The surface this binder covers is mostly beta strand, where a hydrophobic patch of leucine and isoleucine lies alongside glutamate, histidine, arginine and lysine, with loops completing the site. It belongs to a beta-lactamase-inhibitor-like, PepSY-like protein from Chitinophagaceae.

The target sequence, possibly a single domain: MKQSFLLLISLSLFVHTSFAQRIPESKVPASCVQAFHKLYPQVKNYFWEKEHQNFEANWKENGLDHSVAFSATGVFAGSEIDVPLSQIPPQIRDYAAKHHLDIKEASINEDAQHRKTYELDDAKGMAYIFDVQGKWIKTQKAD

The starting binder, a nanobody: QVQLVESGGGLVQPGRSLRLSCAASGYTFSLGSMAWYRQAPGKQRELVASIYLSGGTNYADSVKGRFTISRDNGKNTVYLQMNSLKPEDTAVYYCNVLFEDYWGQGTQVTVSS

Folding the sequences together gives this model.
Amino acid sequence: MKQSFLLLISLSLFVHTSFAQRIPESKVPASCVQAFHKLYPQVKNYFWEKEHQNFEANWKENGLDHSVAFSATGVFAGSEIDVPLSQIPPQIRDYAAKHHLDIKEASINEDAQHRKTYELDDAKGMAYIFDVQGKWIKTQKAD
Amino acid sequence: QVQLVESGGGLVQPGRSLRLSCAASGYTFSLGSMAWYRQAPGKQRELVASIYLSGGTNYADSVKGRFTISRDNGKNTVYLQMNSLKPEDTAVYYCNVLFEDYWGQGTQVTVSS
């Protein structure tokens, strides 16, 4: 199960617990498929998941997991690239060390307003979100 | 440290084209969202075009269809192709890391007969 922690929580669309469901492309709105191919014309091997009201395309590129999410009408809702911790700025890694976080995943995210953030996910299911200067923004439950 | 250097400006006649380049250097710029702004004398700086981390683009209405923003992440460079230039396009053009306060020094574009 792949989850886009920053993208889902930033939207704050509903209070229900959600799980990503893999779905065939035939059940994805045409506007989402068109938007995906416009942004990523070179991606040939990918799959869709439905998560709440969003549709998320998932693929691997250069050994990294990528995802991009759209609303039901094909409006960009965000993107995520899972990266090794070595790709995270040193100030953010220092934050994790200072707070004794057991980091399991790290990502580079783009929210619906195209703002770039960094995310660290710890073993306790918490997501730590940072701006591009490495300043902590928020901590939230990873869904 | 983060450095943005614009180039490619100049004096051209209406209807002609110019291509601006913005070379970025620094720790984080290969994964940033980038923008071109312009400022004419006595006016506020305005957004011209942006290119997002995901590759999506956005354009001011005044340049849509005439200007194209693109990037080469391998060269850490952003381009602005400006076609069908008009006198109202005369301005200093600035490259910017979108939502981060990193700016170039600007390159002058003058469109005059």

Numbering runs sequentially along each chain, without an antibody scheme. Every structure here, like every gain, loss or neutral effect, is a computational estimate rather than a measurement.

Initially, the binder's Leu31 in CDR1 makes a backbone hydrogen bond to target Lys116. In CDR2, Tyr52, Leu53 and Ser54 lie against target His114, Glu110 and Phe76, respectively. In CDR3, Phe99 meets target His114 and Arg115, and Glu100 meets Val132. Each step makes swaps in the template, the best binder so far.

## Step 1: Position 31

What does tyrosine in place of Leu31 do?

Prediction: The design ranks higher and becomes the template. The backbone bond to target Lys116 remains, while the ring adds contacts with target Leu64, Ile81, Val83, Gln87 and Ile108. It probably covers a largely hydrophobic patch that leucine leaves open.

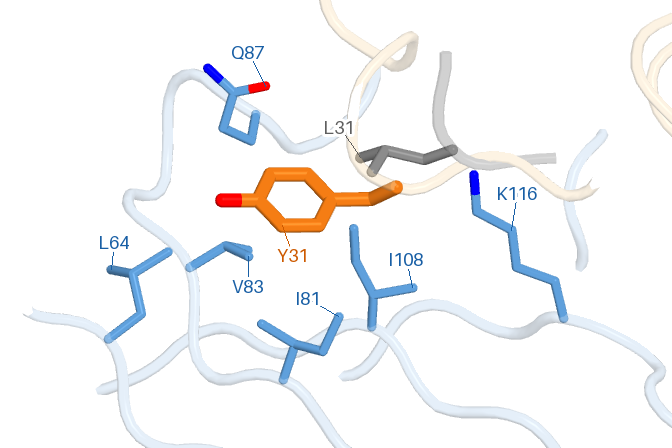
Tyrosine (orange) in place of Leu31 (gray), with target Leu64, Ile81, Val83 and Ile108 (blue). These views use one predicted model apiece and draw its polar contacts as dashes; some don't hold up in repeat predictions, and the text doesn't count them.

## Step 2: Position 53

How does arginine in place of Leu53 fare?

Prediction: Predicted affinity decreases sharply, so leucine stays. Leucine rests against target Glu110 and Lys116, whereas the variant has no reliable pose. Arginine might pair with the glutamate, but its length and the nearby positive lysine may outweigh that.

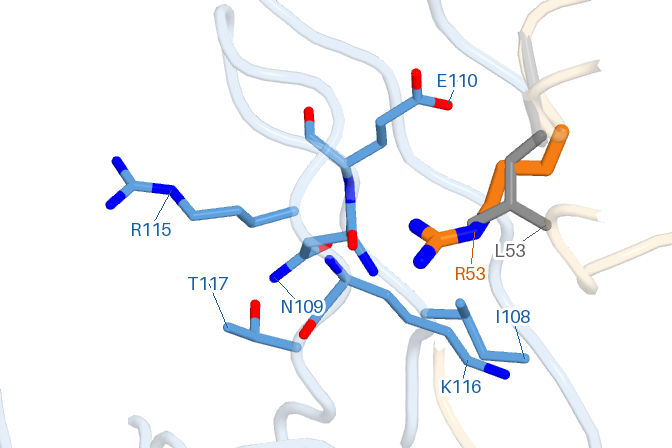
Arginine in place of Leu53, overlaid on the template's pose beside target Glu110 and Lys116.

## Step 3: Position 32

What follows from lysine in place of Gly32?

Prediction: The swap is computed to be very unfavorable and is dropped. Glycine only grazes target Lys116, and with lysine the binder's placement becomes uncertain. Crowding or repulsion between the two lysines is plausible.

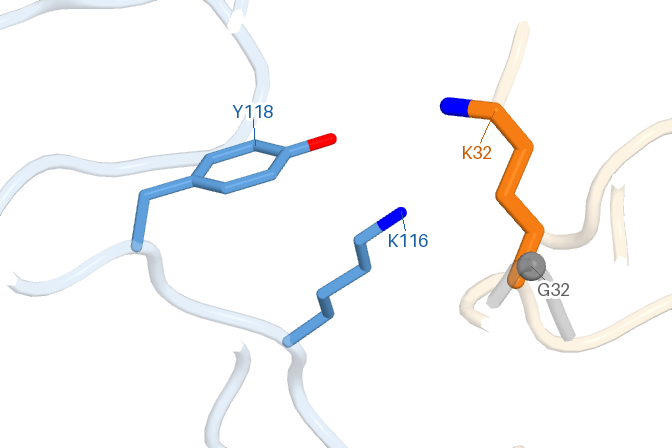
Lysine in place of Gly32, overlaid on the template's pose near target Lys116 and Tyr118.

## Step 4: Positions 27 and 100

What about histidine in place of Tyr27, with valine in place of Glu100?

Prediction: The pair ranks far lower, and the template stands. Tyr27 has no consistent partner here, but Glu100 forms a salt bridge with target Lys116 and touches Val132. Valine cannot supply that charge, though either swap could explain why no dependable pose emerges.

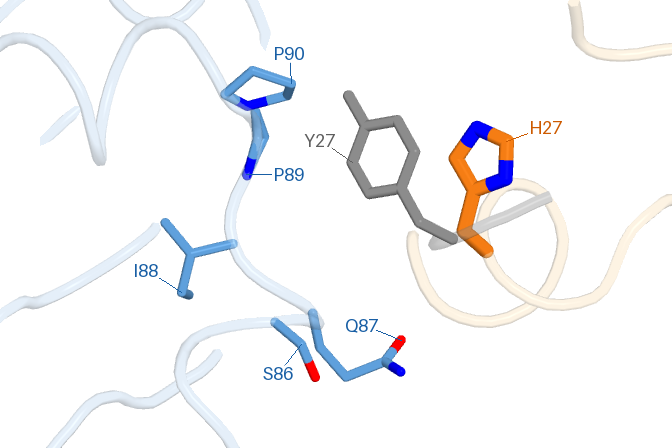
Histidine in place of Tyr27, overlaid on the template's pose near target Gln87 and Pro89.

## Step 5: Positions 54 and 99

Suppose we take proline in place of Ser54 and leucine in place of Phe99?

Prediction: By the model, this variant is much less likely to bind, and it is set aside. Ser54 hydrogen-bonds to target Tyr40 and Glu110, and Phe99 makes a backbone bond to target Gln133. The variant cannot be placed reliably. Proline lacks serine's hydroxyl and backbone NH, but leucine may share the blame.

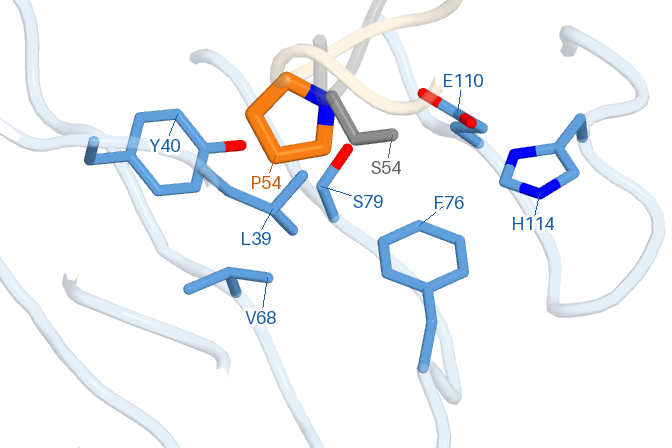
Proline in place of Ser54, overlaid on the template's pose near target Tyr40, Phe76 and Glu110.

## Step 6: Position 54

And phenylalanine in place of Ser54, alone?

Prediction: It is predicted to be very harmful, so serine stays. No convincing pose remains. The ring removes the hydroxyl that bonds to target Glu110 and is probably too bulky for serine's space beside target Phe76.

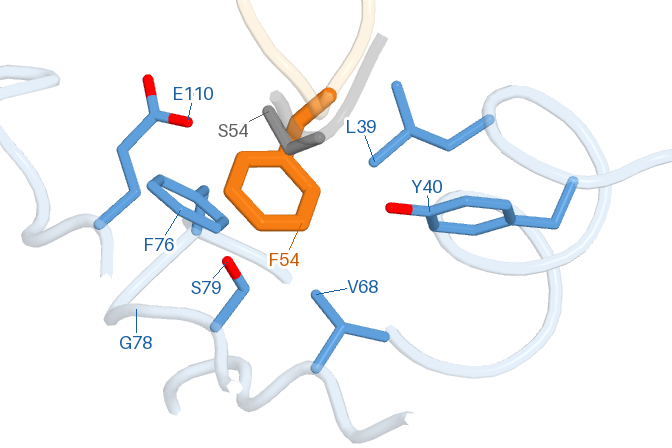
Phenylalanine in place of Ser54, with target Tyr40, Phe76 and Glu110.

## Step 7: Positions 28 and 32

What comes of asparagine in place of both Thr28 and Gly32?

Prediction: Predicted affinity is about the same, and the template is unchanged. Either residue at 28 merely brushes target Gln87. Asn32 gains a hydrogen bond to target Lys116, perhaps offset by the cost of shedding water. Position 32 apparently need not be glycine.

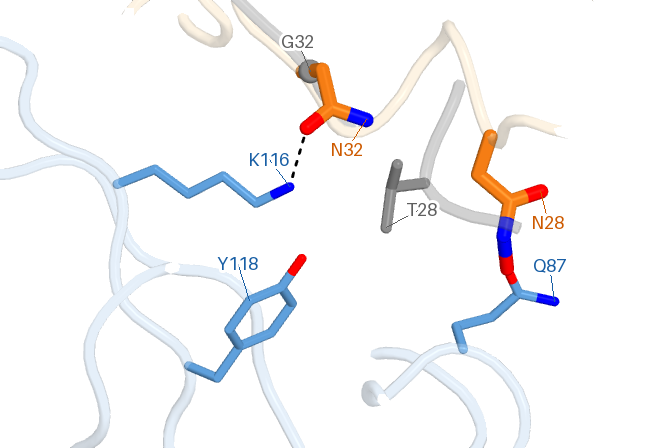
Asparagine in place of Thr28 and Gly32, with target Gln87, Lys116 and Tyr118.

## Step 8: Position 27

Where does leucine in place of Tyr27 rank?

Prediction: It ranks lower and is not kept. Neither residue holds a steady contact with the target, yet the binder shifts, and its Tyr31 loses target Leu64, Ile81 and Val83. Tyr27 may therefore help position CDR1.

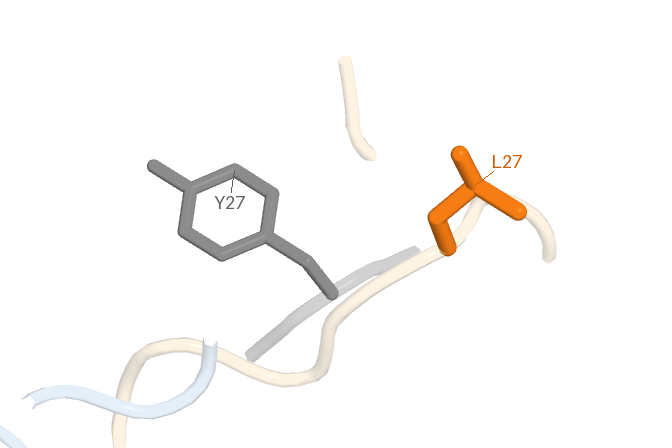
Leucine in place of Tyr27, with the template overlaid on the new pose and no target residue close enough to draw.

## Step 9: Position 53

What happens with proline in place of Leu53?

Prediction: The computed effect is strongly unfavorable, and leucine remains. Leucine contacts target Glu110 and Lys116 and makes a backbone bond to the glutamate; the variant has no trustworthy pose. Proline's constrained backbone may distort CDR2.

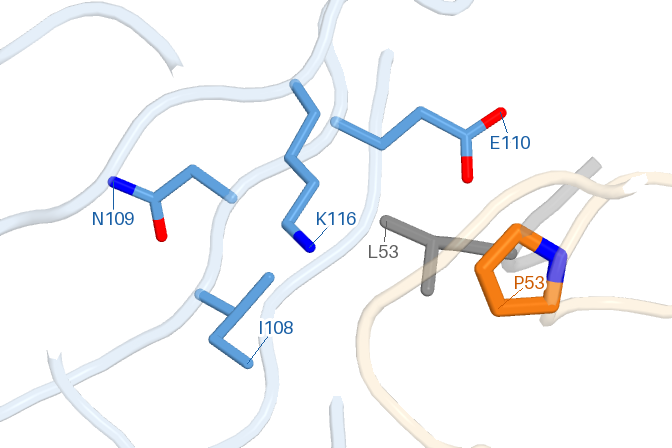
Proline in place of Leu53, overlaid on the template's pose beside target Glu110 and Lys116.

## Step 10: Positions 31 and 53

How about phenylalanine in place of Tyr31, plus methionine in place of Leu53?

Prediction: Predicted affinity increases, and both swaps enter the template. Phe31 keeps all of tyrosine's contacts, suggesting that the hydroxyl is dispensable. Met53 retains target Glu110 and trades Lys116 for Ile81, Ile108 and Asn109, its flexible nonpolar chain reaching the hydrophobic patch. Neither swap can be credited alone.

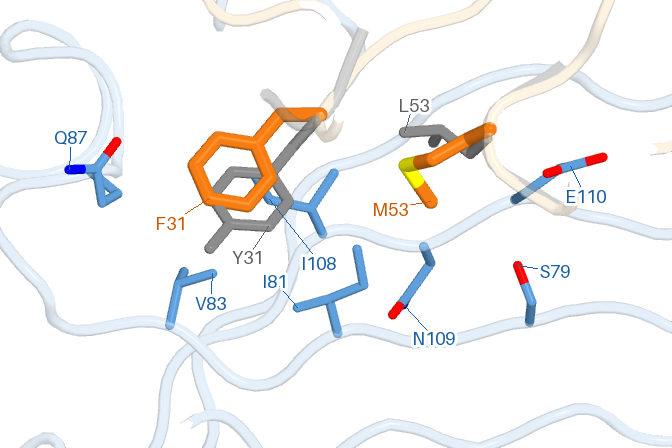
Phenylalanine in place of Tyr31 and methionine in place of Leu53, with target Ile81, Ile108 and Glu110.

## Step 11: Position 31

What does tryptophan in place of Phe31 bring?

Prediction: The design ranks far lower, so phenylalanine stays. Where phenylalanine covers the hydrophobic patch and bonds to target Lys116 through the backbone, tryptophan makes no lasting contact. Its double ring seems too large.

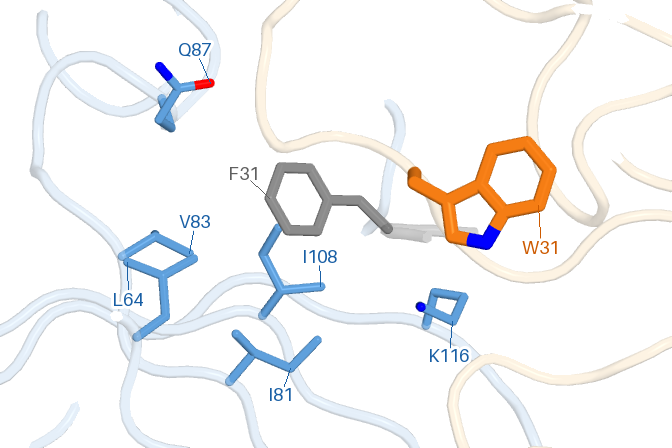
Tryptophan in place of Phe31, with target Leu64, Ile81, Val83 and Ile108.

## Step 12: Position 30

What is the effect of asparagine in place of Ser30?

Prediction: The swap is predicted to be very harmful and is discarded. Serine skims target Ile81, and asparagine skims both Ile81 and Asn62. These faint contacts do not explain the loss.

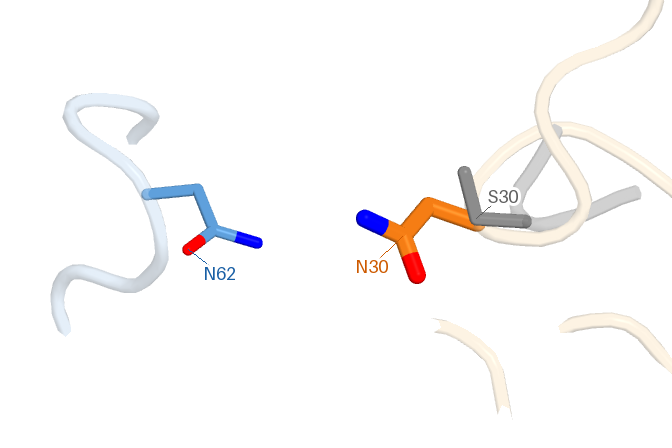
Asparagine in place of Ser30, with target Asn62.

## Step 13: Positions 31 and 52

How do leucine in place of Phe31 and phenylalanine in place of Tyr52 fare together?

Prediction: Modelled affinity decreases greatly, and neither is kept. Phe52 still meets target His114, but Leu31 leaves the hydrophobic patch and only grazes target Lys116. The binder's Met53 also trades target Asn109 for Lys116. Losing the ring at 31 is a likely cause, given step 1, though Phe52 may contribute.

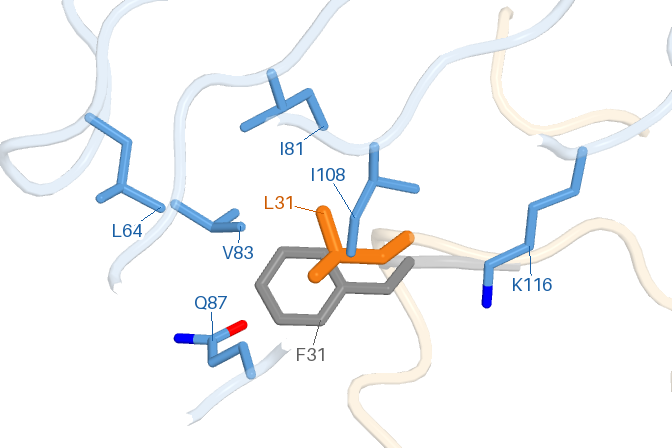
Leucine in place of Phe31, with target Ile81, Ile108 and Lys116.

## Step 14: Positions 27 and 99

What of serine in place of Tyr27, with arginine in place of Phe99?

Prediction: The model makes binding far less likely, so the template holds. In that template, Tyr27 hydrogen-bonds to target Lys116, and Phe99 lies against target His114 and Arg115. The variant's pose is uncertain. Serine may be too short, or arginine repelled by Arg115, or both.

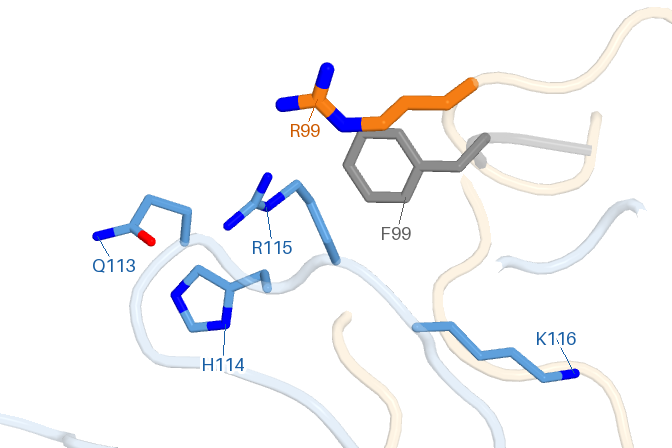
Arginine in place of Phe99, overlaid on the template's pose near target His114 and Arg115.

## Step 15: Position 52

What would you expect from serine in place of Tyr52?

Prediction: It is computed to be highly unfavorable, and tyrosine stays. Tyrosine leans on target His114, while with serine no reliable complex emerges. A small polar group presumably cannot replace the ring's broad surface.

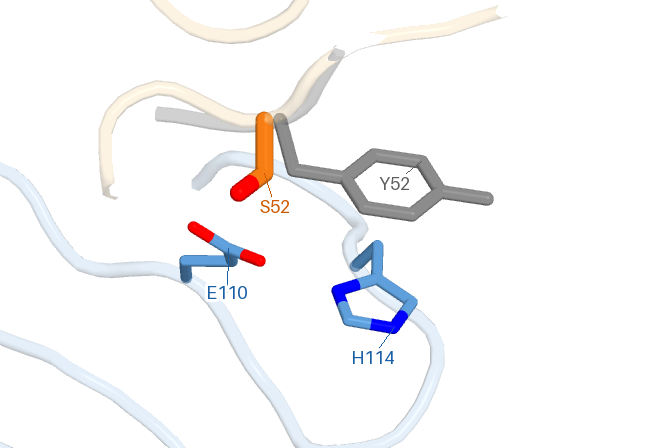
Serine in place of Tyr52, overlaid on the template's pose near target Glu110 and His114.

## Step 16: Position 53

How does this template take proline in place of Met53?

Prediction: The variant ranks far lower and is dropped. Methionine's contacts with target Ile81, Ile108, Asn109 and Glu110 give way to an uncertain pose. As in step 9, backbone strain is a reasonable guess.

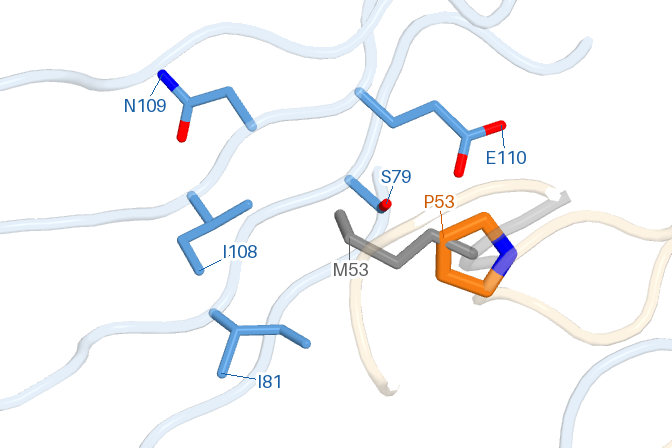
Proline in place of Met53, overlaid on the template's pose near target Ile81, Ile108 and Glu110.

## Step 17: Position 53

And isoleucine in place of Met53?

Prediction: The swap is predicted to be helpful and joins the template. Isoleucine rests against target Glu110 and Lys116, giving up the backbone bond and the contacts with Ile81, Ile108 and Asn109. Contacts do not explain the gain; perhaps the stiffer, branched side chain steadies the loop.

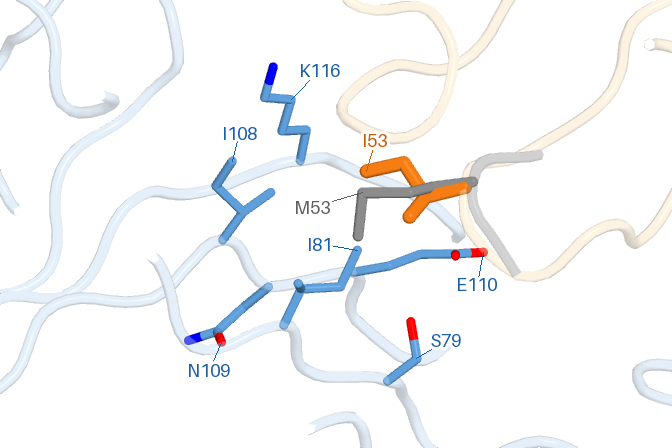
Isoleucine in place of Met53, with target Ile108, Glu110 and Lys116.

## What the target wants

The best design, from step 17, carries phenylalanine in place of Leu31 and isoleucine in place of Leu53. It ranks far higher than the start, and its interface is predicted with confidence.

Its sequence: QVQLVESGGGLVQPGRSLRLSCAASGYTFSFGSMAWYRQAPGKQRELVASIYISGGTNYADSVKGRFTISRDNGKNTVYLQMNSLKPEDTAVYYCNVLFEDYWGQGTQVTVSS

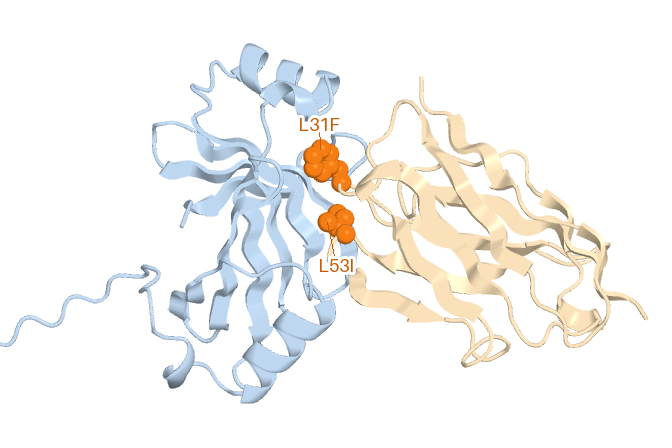
The final complex, with the target pale blue, the binder pale orange, and its Phe31 and Ile53 side chains as orange spheres.

The predictions favor a single aromatic ring at binder position 31, covering target Leu64, Ile81, Val83, Gln87 and Ile108. In CDR2, they favor a ring at 52 against target His114, a nonpolar chain at 53, with isoleucine the best tried, and a small hydrogen-bonding serine at 54 for target Tyr40 and Glu110.

They also support keeping Tyr27 and Glu100, which engage target Lys116, and Phe99 beside target Arg115, although the evidence for 99 and 100 comes only from paired swaps. They disfavor leucine or tryptophan at 31, asparagine at 30, proline at 53, bulk at 54, and positive charge at 32 or 53, close to the target's Lys116.